# A nanobody at the helices and strand edge of YcnE

The starting design is a nanobody (VHH) modelled against YcnE, a putative bacterial monooxygenase.

Target sequence: MLMLMGYIHIDPPDIDAFVRDVQAISLSTKAEEGCLFYGITLDDRPTGRFLVAERWRDEAALTAHLARAETLAFLKTWGDRMKGDLQTYAVMEERPGFD

Starting nanobody: QLQLVESGGGLVQAGGSLRLSCTASGFTFIMGWFRQGPGKEREFVASINVPLDKTNYADSVKGRFTISRDNAKNTLYLQMNSLKSEDTAVYYCAATENLYFGPSDSEEEYDYWGKGTRVTVSS

Co-folded model of the target and the binder:
Amino acid sequence: MLMLMGYIHIDPPDIDAFVRDVQAISLSTKAEEGCLFYGITLDDRPTGRFLVAERWRDEAALTAHLARAETLAFLKTWGDRMKGDLQTYAVMEERPGFD
Amino acid sequence: QLQLVESGGGLVQAGGSLRLSCTASGFTFIMGWFRQGPGKEREFVASINVPLDKTNYADSVKGRFTISRDNAKNTLYLQMNSLKSEDTAVYYCAATENLYFGPSDSEEEYDYWGKGTRVTVSS
């Protein structure tokens, strides 16, 4: 299992357009085979900061996601307009929360 | 742990060409080349960000060097043409499995480094 987490920043005037496009891609992404969790949420409007968290079954599922036409179109529009990074974690064990 | 193995270094005459290769042992988003010349600090050469379909080059190599990647083989290439004596350096492959959205030209953005391959350009 792979987890991606981090903050990205969008120029504040572009926030509303970004949120609209995120809502569209999030709906289709959550339906993808091997998508276990997908969240991109406005964290701080004055700085344009978004919290990103994703979980993927394996590297093949993430690779397929990055090759999808919808993902490529989103990254073509927003790739140069996002600042920051997502950390990648290989998760070896998953347990229920507060067990 | 991700491992990077460079190859293709050697001695070449000024004006000549050389192709460097770097094979990664696992998944990466971004790969790049850095170099360290005699008595100098390590400097950025070129990077490739696969998800964003972007390449970036140091001004000193633009138009002479071409970075490319074979994703099926997890192999990064640096085609070096019109070589000059100032290109003499140890060339390091670098990678990160993190997704950066910036220019990817800072050493601090890369977590994994190869041992380097030596390029000597003779006049």

All structures here are computed, and the effect of each edit is inferred from how a predicted interface is rated, with nothing measured. Residues are numbered sequentially along each chain, without an antibody numbering scheme.

All three binding loops reach the target. In CDR1, Phe27 rests on the target's helical Glu59 and Leu62, while Phe29 meets Leu4, Leu62 and Leu66. In CDR2, Leu52 lies against target Leu75, and Lys54 forms a salt bridge with Asp80. CDR3, from Glu97 to Phe101, runs along target Gly84 to Thr88, mostly a strand, and makes backbone hydrogen bonds with it.

## The Asp80 helix and the neighboring strand

Editing binder Lys54 to Arg increases predicted affinity greatly. Lysine packs against target Asp80 and pairs with its charge. Arginine keeps the salt bridge and adds a hydrogen bond to the backbone of Gly79, probably because its broad guanidinium group can serve both partners at once. This design becomes the parent sequence, the best so far and the base for further edits.

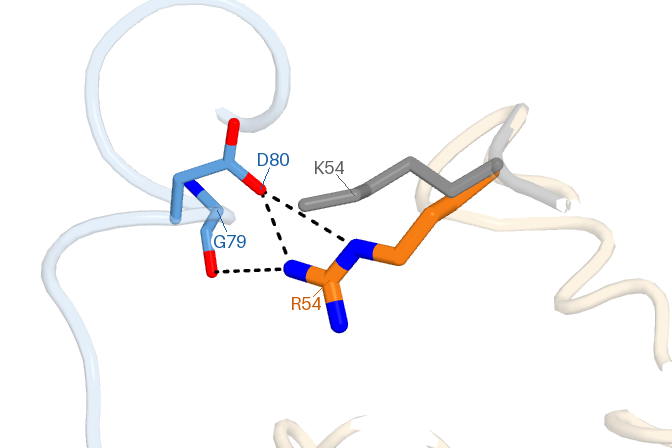
Binder Lys54 to Arg beside target Gly79 and Asp80, with the old side chain gray, the new one orange and target residues blue. Here and below, any dashes link polar atoms that lie close in one sampled model; the description keeps to bonds found in a majority of the models.

Binder Asn98 to Tyr is strongly disfavored by the calculation. Asparagine packs against target Gln87 and hydrogen bonds to both that residue and the Thr88 backbone. With tyrosine, the nanobody has no reliable placement. A bulky ring likely cannot reproduce the short polar links of the amide, and Asn98 stays.

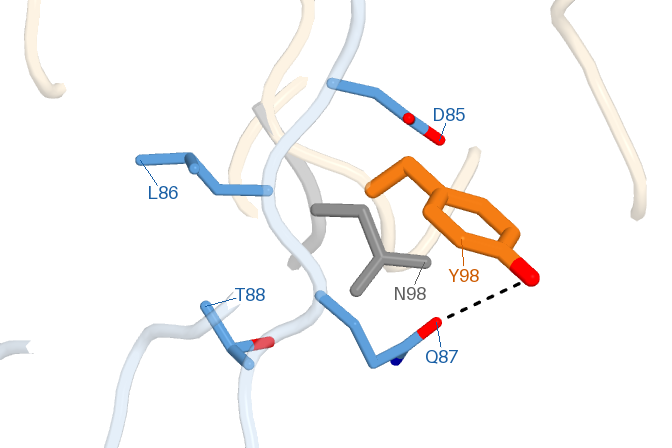
Binder Asn98 to Tyr along target Asp85, Leu86, Gln87 and Thr88.

## The leucines of the helical face

Binder Pro51 to Ala gives a poorer predicted binder. Proline sits against target Leu66, whereas alanine only grazes Leu66 and Leu75. The cost may come from thinner packing, from losing the ring's restraint on the loop, or both.

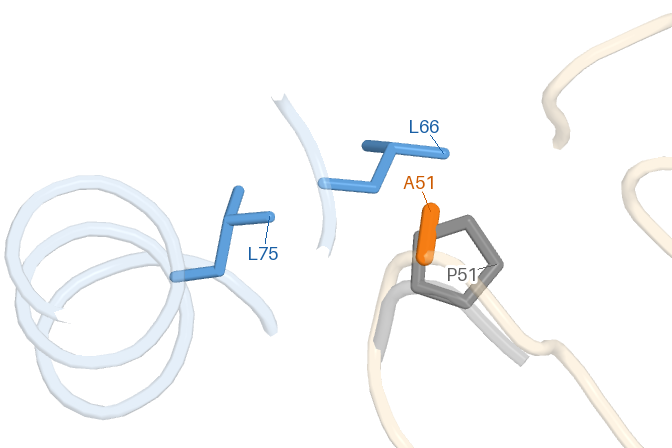
Binder Pro51 to Ala near target Leu66 and Leu75.

Changing binder Leu52 to Ile is expected to reduce affinity. Isoleucine keeps the contact with target Leu75 and also reaches Gly79, so no lost partner explains the result. Branching closer to the backbone may suit this loop less well.

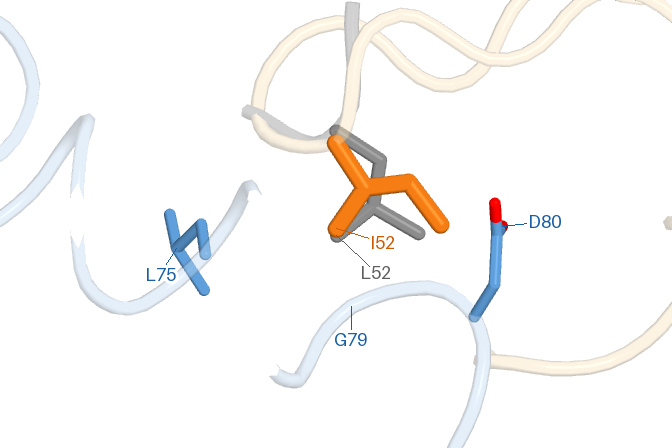
Binder Leu52 to Ile with target Leu75, Gly79 and Asp80.

With binder Phe27 to Lys, predicted affinity decreases sharply. The parent's ring covers target Glu59 and Leu62, but the edited design cannot be docked with confidence. Although lysine could in principle pair with Glu59, the site appears to depend more on a broad nonpolar surface.

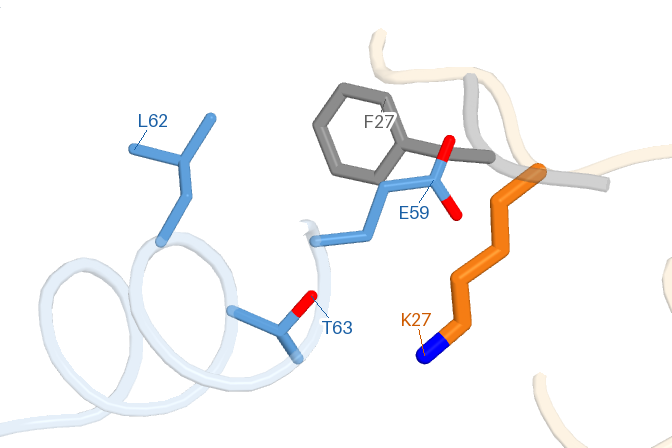
Binder Phe27 to Lys near target Glu59, Leu62 and Thr63.

## The acidic residues Asp85 and Asp80

Binder Tyr100 to Ala is predicted to be highly deleterious. Tyrosine lies against target Asp85, and alanine makes only glancing contact with Gly84 and Asp85. The large side chain seems to provide useful packing even though its partner is charged.

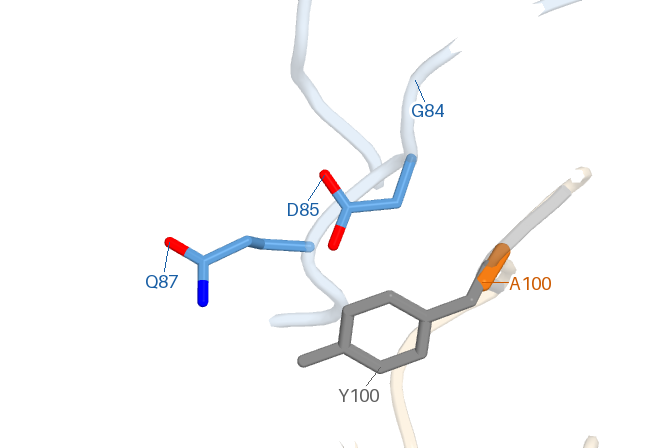
Binder Tyr100 to Ala beside target Gly84, Asp85 and Gln87.

The design carrying Arg54 to Gln is a much poorer predicted binder. Glutamine hydrogen bonds to target Asp80, but the salt bridge and the bond to the Gly79 backbone are gone. Taken with the lysine comparison, this suggests that both positive charge and reach to the backbone matter. The parent sequence keeps Arg54.

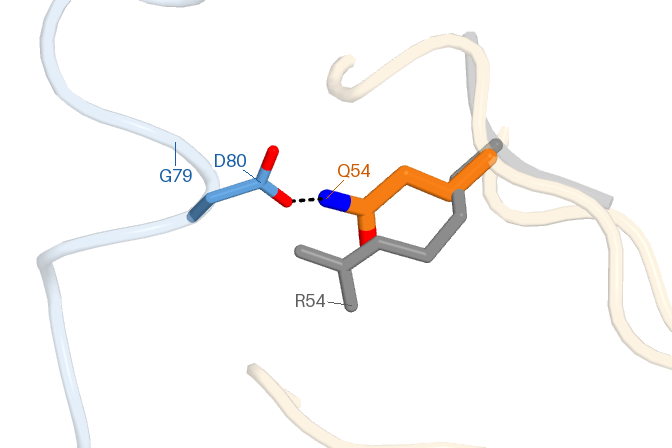
Binder Arg54 to Gln with target Gly79 and Asp80.

## Packing around Leu75, Leu86 and Leu66

The calculation heavily disfavors binder Leu52 to Tyr. Leucine makes a simple aliphatic contact with target Leu75, while the tyrosine design finds no dependable binding position. A longer, rigid side chain with a polar tip may be hard to accommodate against this helix.

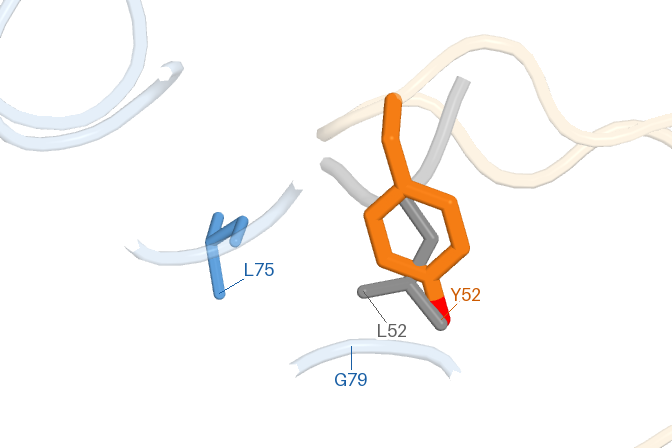
Binder Leu52 to Tyr, overlaid on the parent's pose, near target Leu75 and Gly79.

Binder Leu99 to Phe lowers predicted affinity. Both residues pack against target Leu86 and share a backbone hydrogen bond with it, so the contacts leave the difference unexplained. The flat ring may fit less comfortably than leucine.

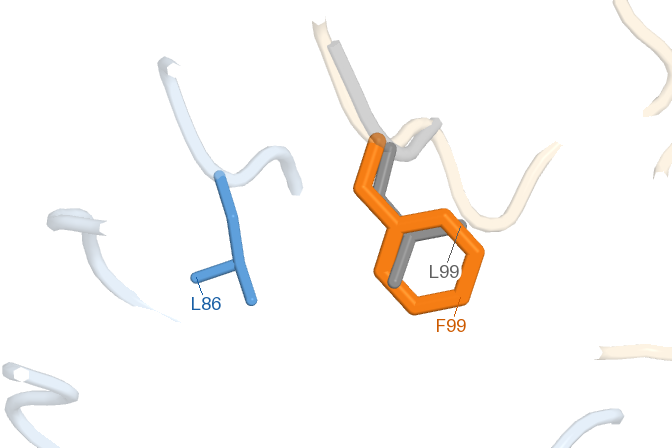
Binder Leu99 to Phe against target Leu86.

Editing binder Pro51 to Met is expected to reduce affinity substantially. Methionine retains proline's contact with target Leu66 and extends to Leu75. Since a smaller and a larger replacement both fall short, proline's value plausibly lies in shaping CDR2, which extra hydrophobic contact does not make up for.

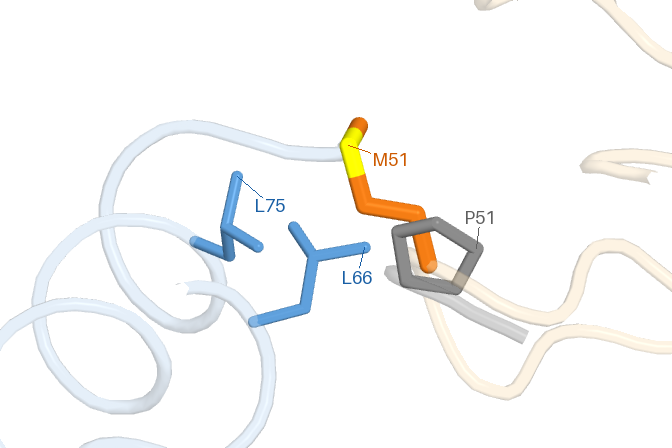
Binder Pro51 to Met with target Leu66 and Leu75.

Binder Leu52 to His brings a large decrease in predicted affinity. The parent's packing on target Leu75 gives way to a complex too uncertain to interpret. A polar imidazole is probably a poor partner for the target's leucine, and Leu52 remains.

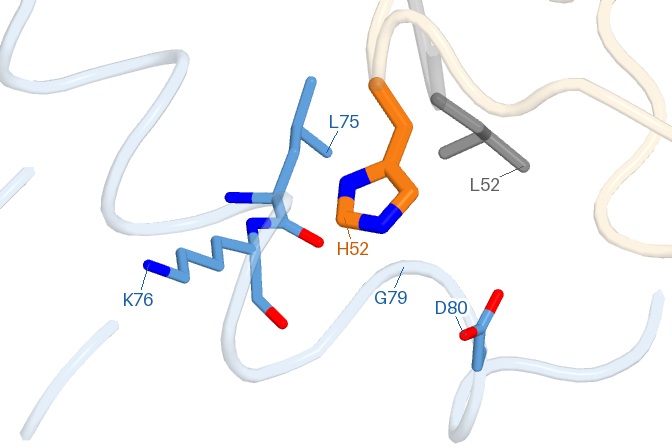
Binder Leu52 to His near target Leu75, Lys76, Gly79 and Asp80.

## The strand edge and the Met82 loop

Binder Glu97 to Gln is predicted to be beneficial. The backbone hydrogen bond to target Thr88 is present before and after, so the contacts do not account for the gain. Removing a negative charge may help against a target that is acidic overall. Gln97 joins Arg54 in the parent sequence.

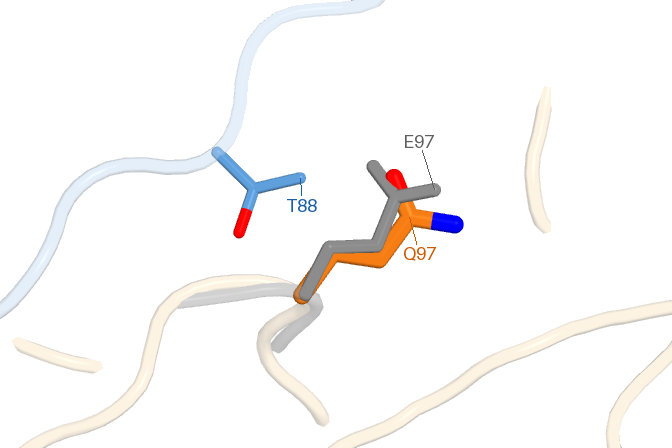
Binder Glu97 to Gln beside target Thr88.

Binder Phe101 to His makes a far poorer predicted binder than this new parent. Phenylalanine nestles against target Ile8, Met82 and Asp85, while its backbone bonds to that of Gly84. The histidine design has no convincing pose, suggesting that a smaller, more polar ring cannot anchor this largely hydrophobic site.

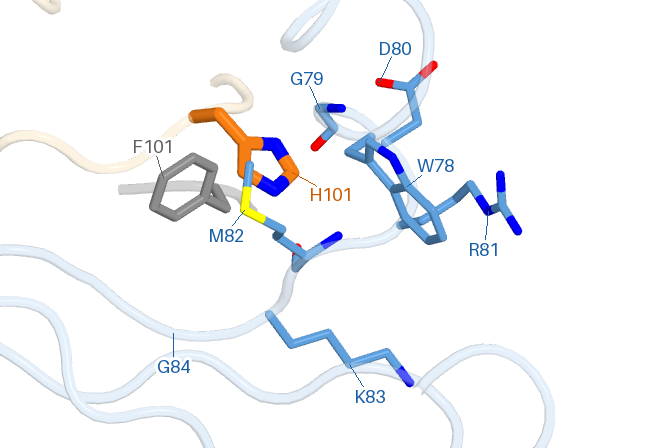
Binder Phe101 to His, overlaid on the parent's pose, with target residues Trp78 through Gly84.

For binder Leu99 to Tyr, predicted affinity decreases steeply. The packing and backbone bond with target Leu86 persist, but elsewhere binder Arg54 loses its hydrogen bond to Gly79. Both aromatics tried here fall below leucine, and tyrosine's added hydroxyl may shift the nanobody enough to disturb CDR2.

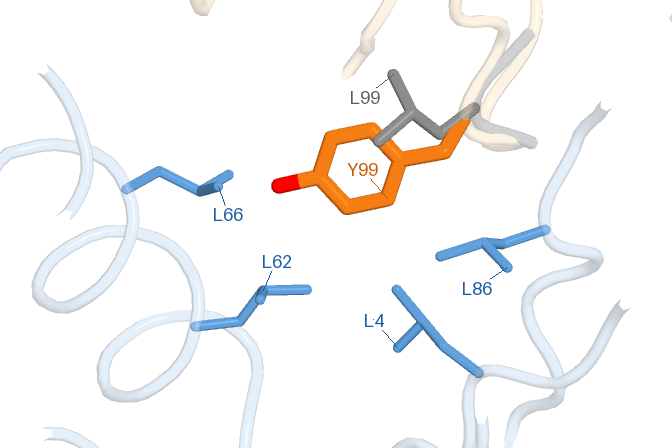
Binder Leu99 to Tyr among target Leu4, Leu62, Leu66 and Leu86.

## The nonpolar patches at Leu62, Ile8 and Leu75

Binder Phe27 to Tyr is disfavored by the calculation. Tyrosine still rests on target Glu59 and gains a backbone hydrogen bond with it, but no longer packs against Leu62. As with lysine, added polarity seems to come at the expense of a more useful nonpolar contact.

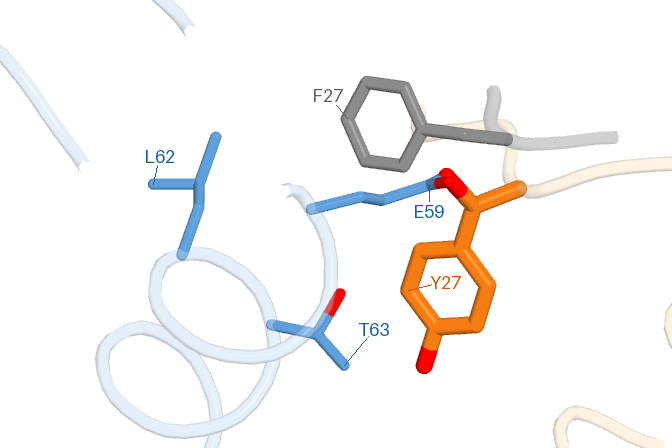
Binder Phe27 to Tyr near target Glu59, Leu62 and Thr63.

Editing binder Phe101 to Ala is expected to reduce affinity severely. A methyl group cannot span target Ile8, Met82 and Asp85 as the ring does, and the nanobody's placement becomes uncertain. Alanine could still make the backbone bond to Gly84, so the missing side chain is the likely cause.

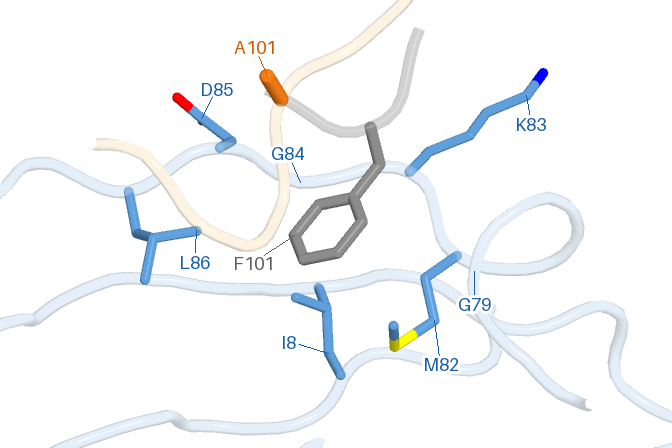
Binder Phe101 to Ala with target Ile8, Gly79 and Met82 through Leu86.

Binder Phe29 to Val is predicted to be deleterious. Phenylalanine bridges target Leu4, on a strand, and the helical Leu62 and Leu66. Valine holds no consistent contact with the target. It is hydrophobic too, but apparently too short to reach this leucine cluster.

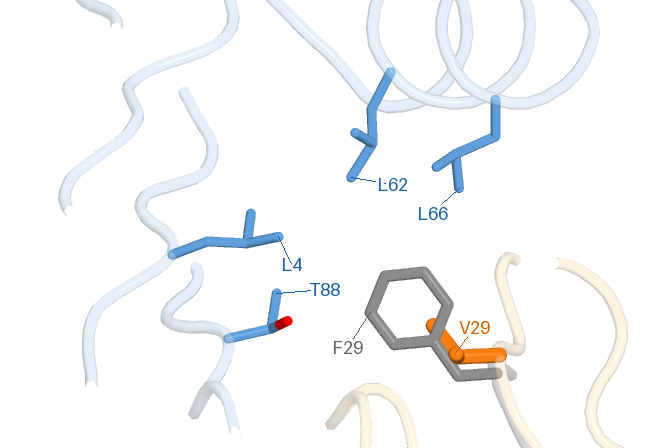
Binder Phe29 to Val near target Leu4, Leu62, Leu66 and Thr88.

Binder Leu52 to His, now made in the parent sequence containing Gln97, again yields a much poorer predicted binder. Leucine's contact with target Leu75 is replaced by no trustworthy arrangement. The CDR3 edit evidently does not offset the cost of histidine in CDR2.

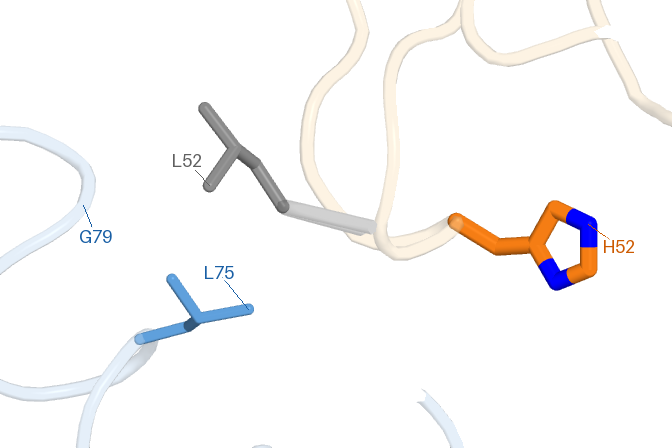
Binder Leu52 to His, overlaid on the parent's pose, beside target Leu75 and Gly79.

With binder Phe101 to Thr, predicted affinity drops markedly. Where phenylalanine engages target Ile8, Met82, Gly84 and Asp85, threonine leaves the binding mode unresolved. Its result matches those of histidine and alanine, and all three point to a need for a large nonpolar side chain.

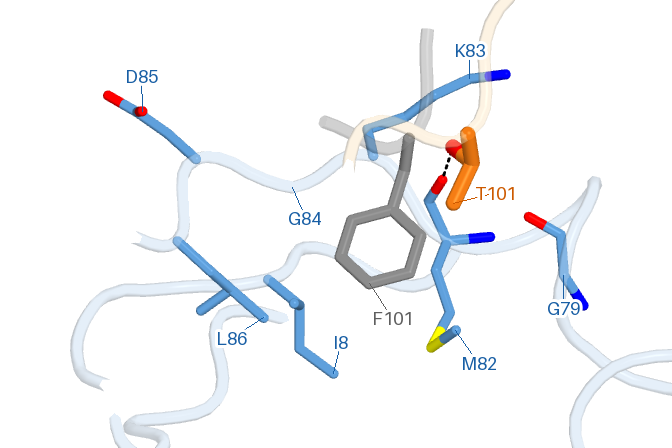
Binder Phe101 to Thr with target Ile8, Gly79 and Met82 through Leu86.

## The interface as a whole

The best design overall carries Lys54 to Arg and Glu97 to Gln. It is a far better predicted binder than the starting design, though confidence in its modelled interface is only moderate.

Final nanobody: QLQLVESGGGLVQAGGSLRLSCTASGFTFIMGWFRQGPGKEREFVASINVPLDRTNYADSVKGRFTISRDNAKNTLYLQMNSLKSEDTAVYYCAATQNLYFGPSDSEEEYDYWGKGTRVTVSS

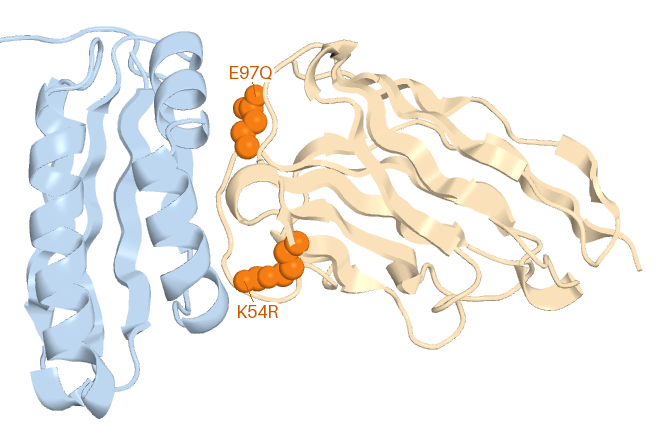
The whole final complex, with the target pale blue, the binder pale orange and the edited side chains Arg54 and Gln97 as orange spheres.

The predictions favor a binder that follows the backbone of target Gly84 to Thr88 and covers the nonpolar patches nearby. In CDR3, that means neutral Gln97 near target Thr88, the small amide of Asn98 bonding to Gln87 and Thr88, aliphatic Leu99 on Leu86, and the ring of Tyr100 over Asp85. Binder Phe101 appears to be a key anchor on target Ile8 and Met82.

On the helices, the calculation prefers phenylalanine at binder positions 27 and 29 for the surface around target Leu62, rigid Pro51 against Leu66, and Leu52 against Leu75. At binder position 54 it favors arginine, which engages both the charge of target Asp80 and the backbone of Gly79.

The predictions argue against shrinking binder residues 29, 100 or 101, adding polarity at 27, 52 or 101, placing aromatic rings at 52, 98 or 99, replacing Pro51, and removing the charge at 54. Even isoleucine at 52 is disfavored despite touching more of the target, so side chains that fit the shape and chemistry of each patch appear to matter more than added contact.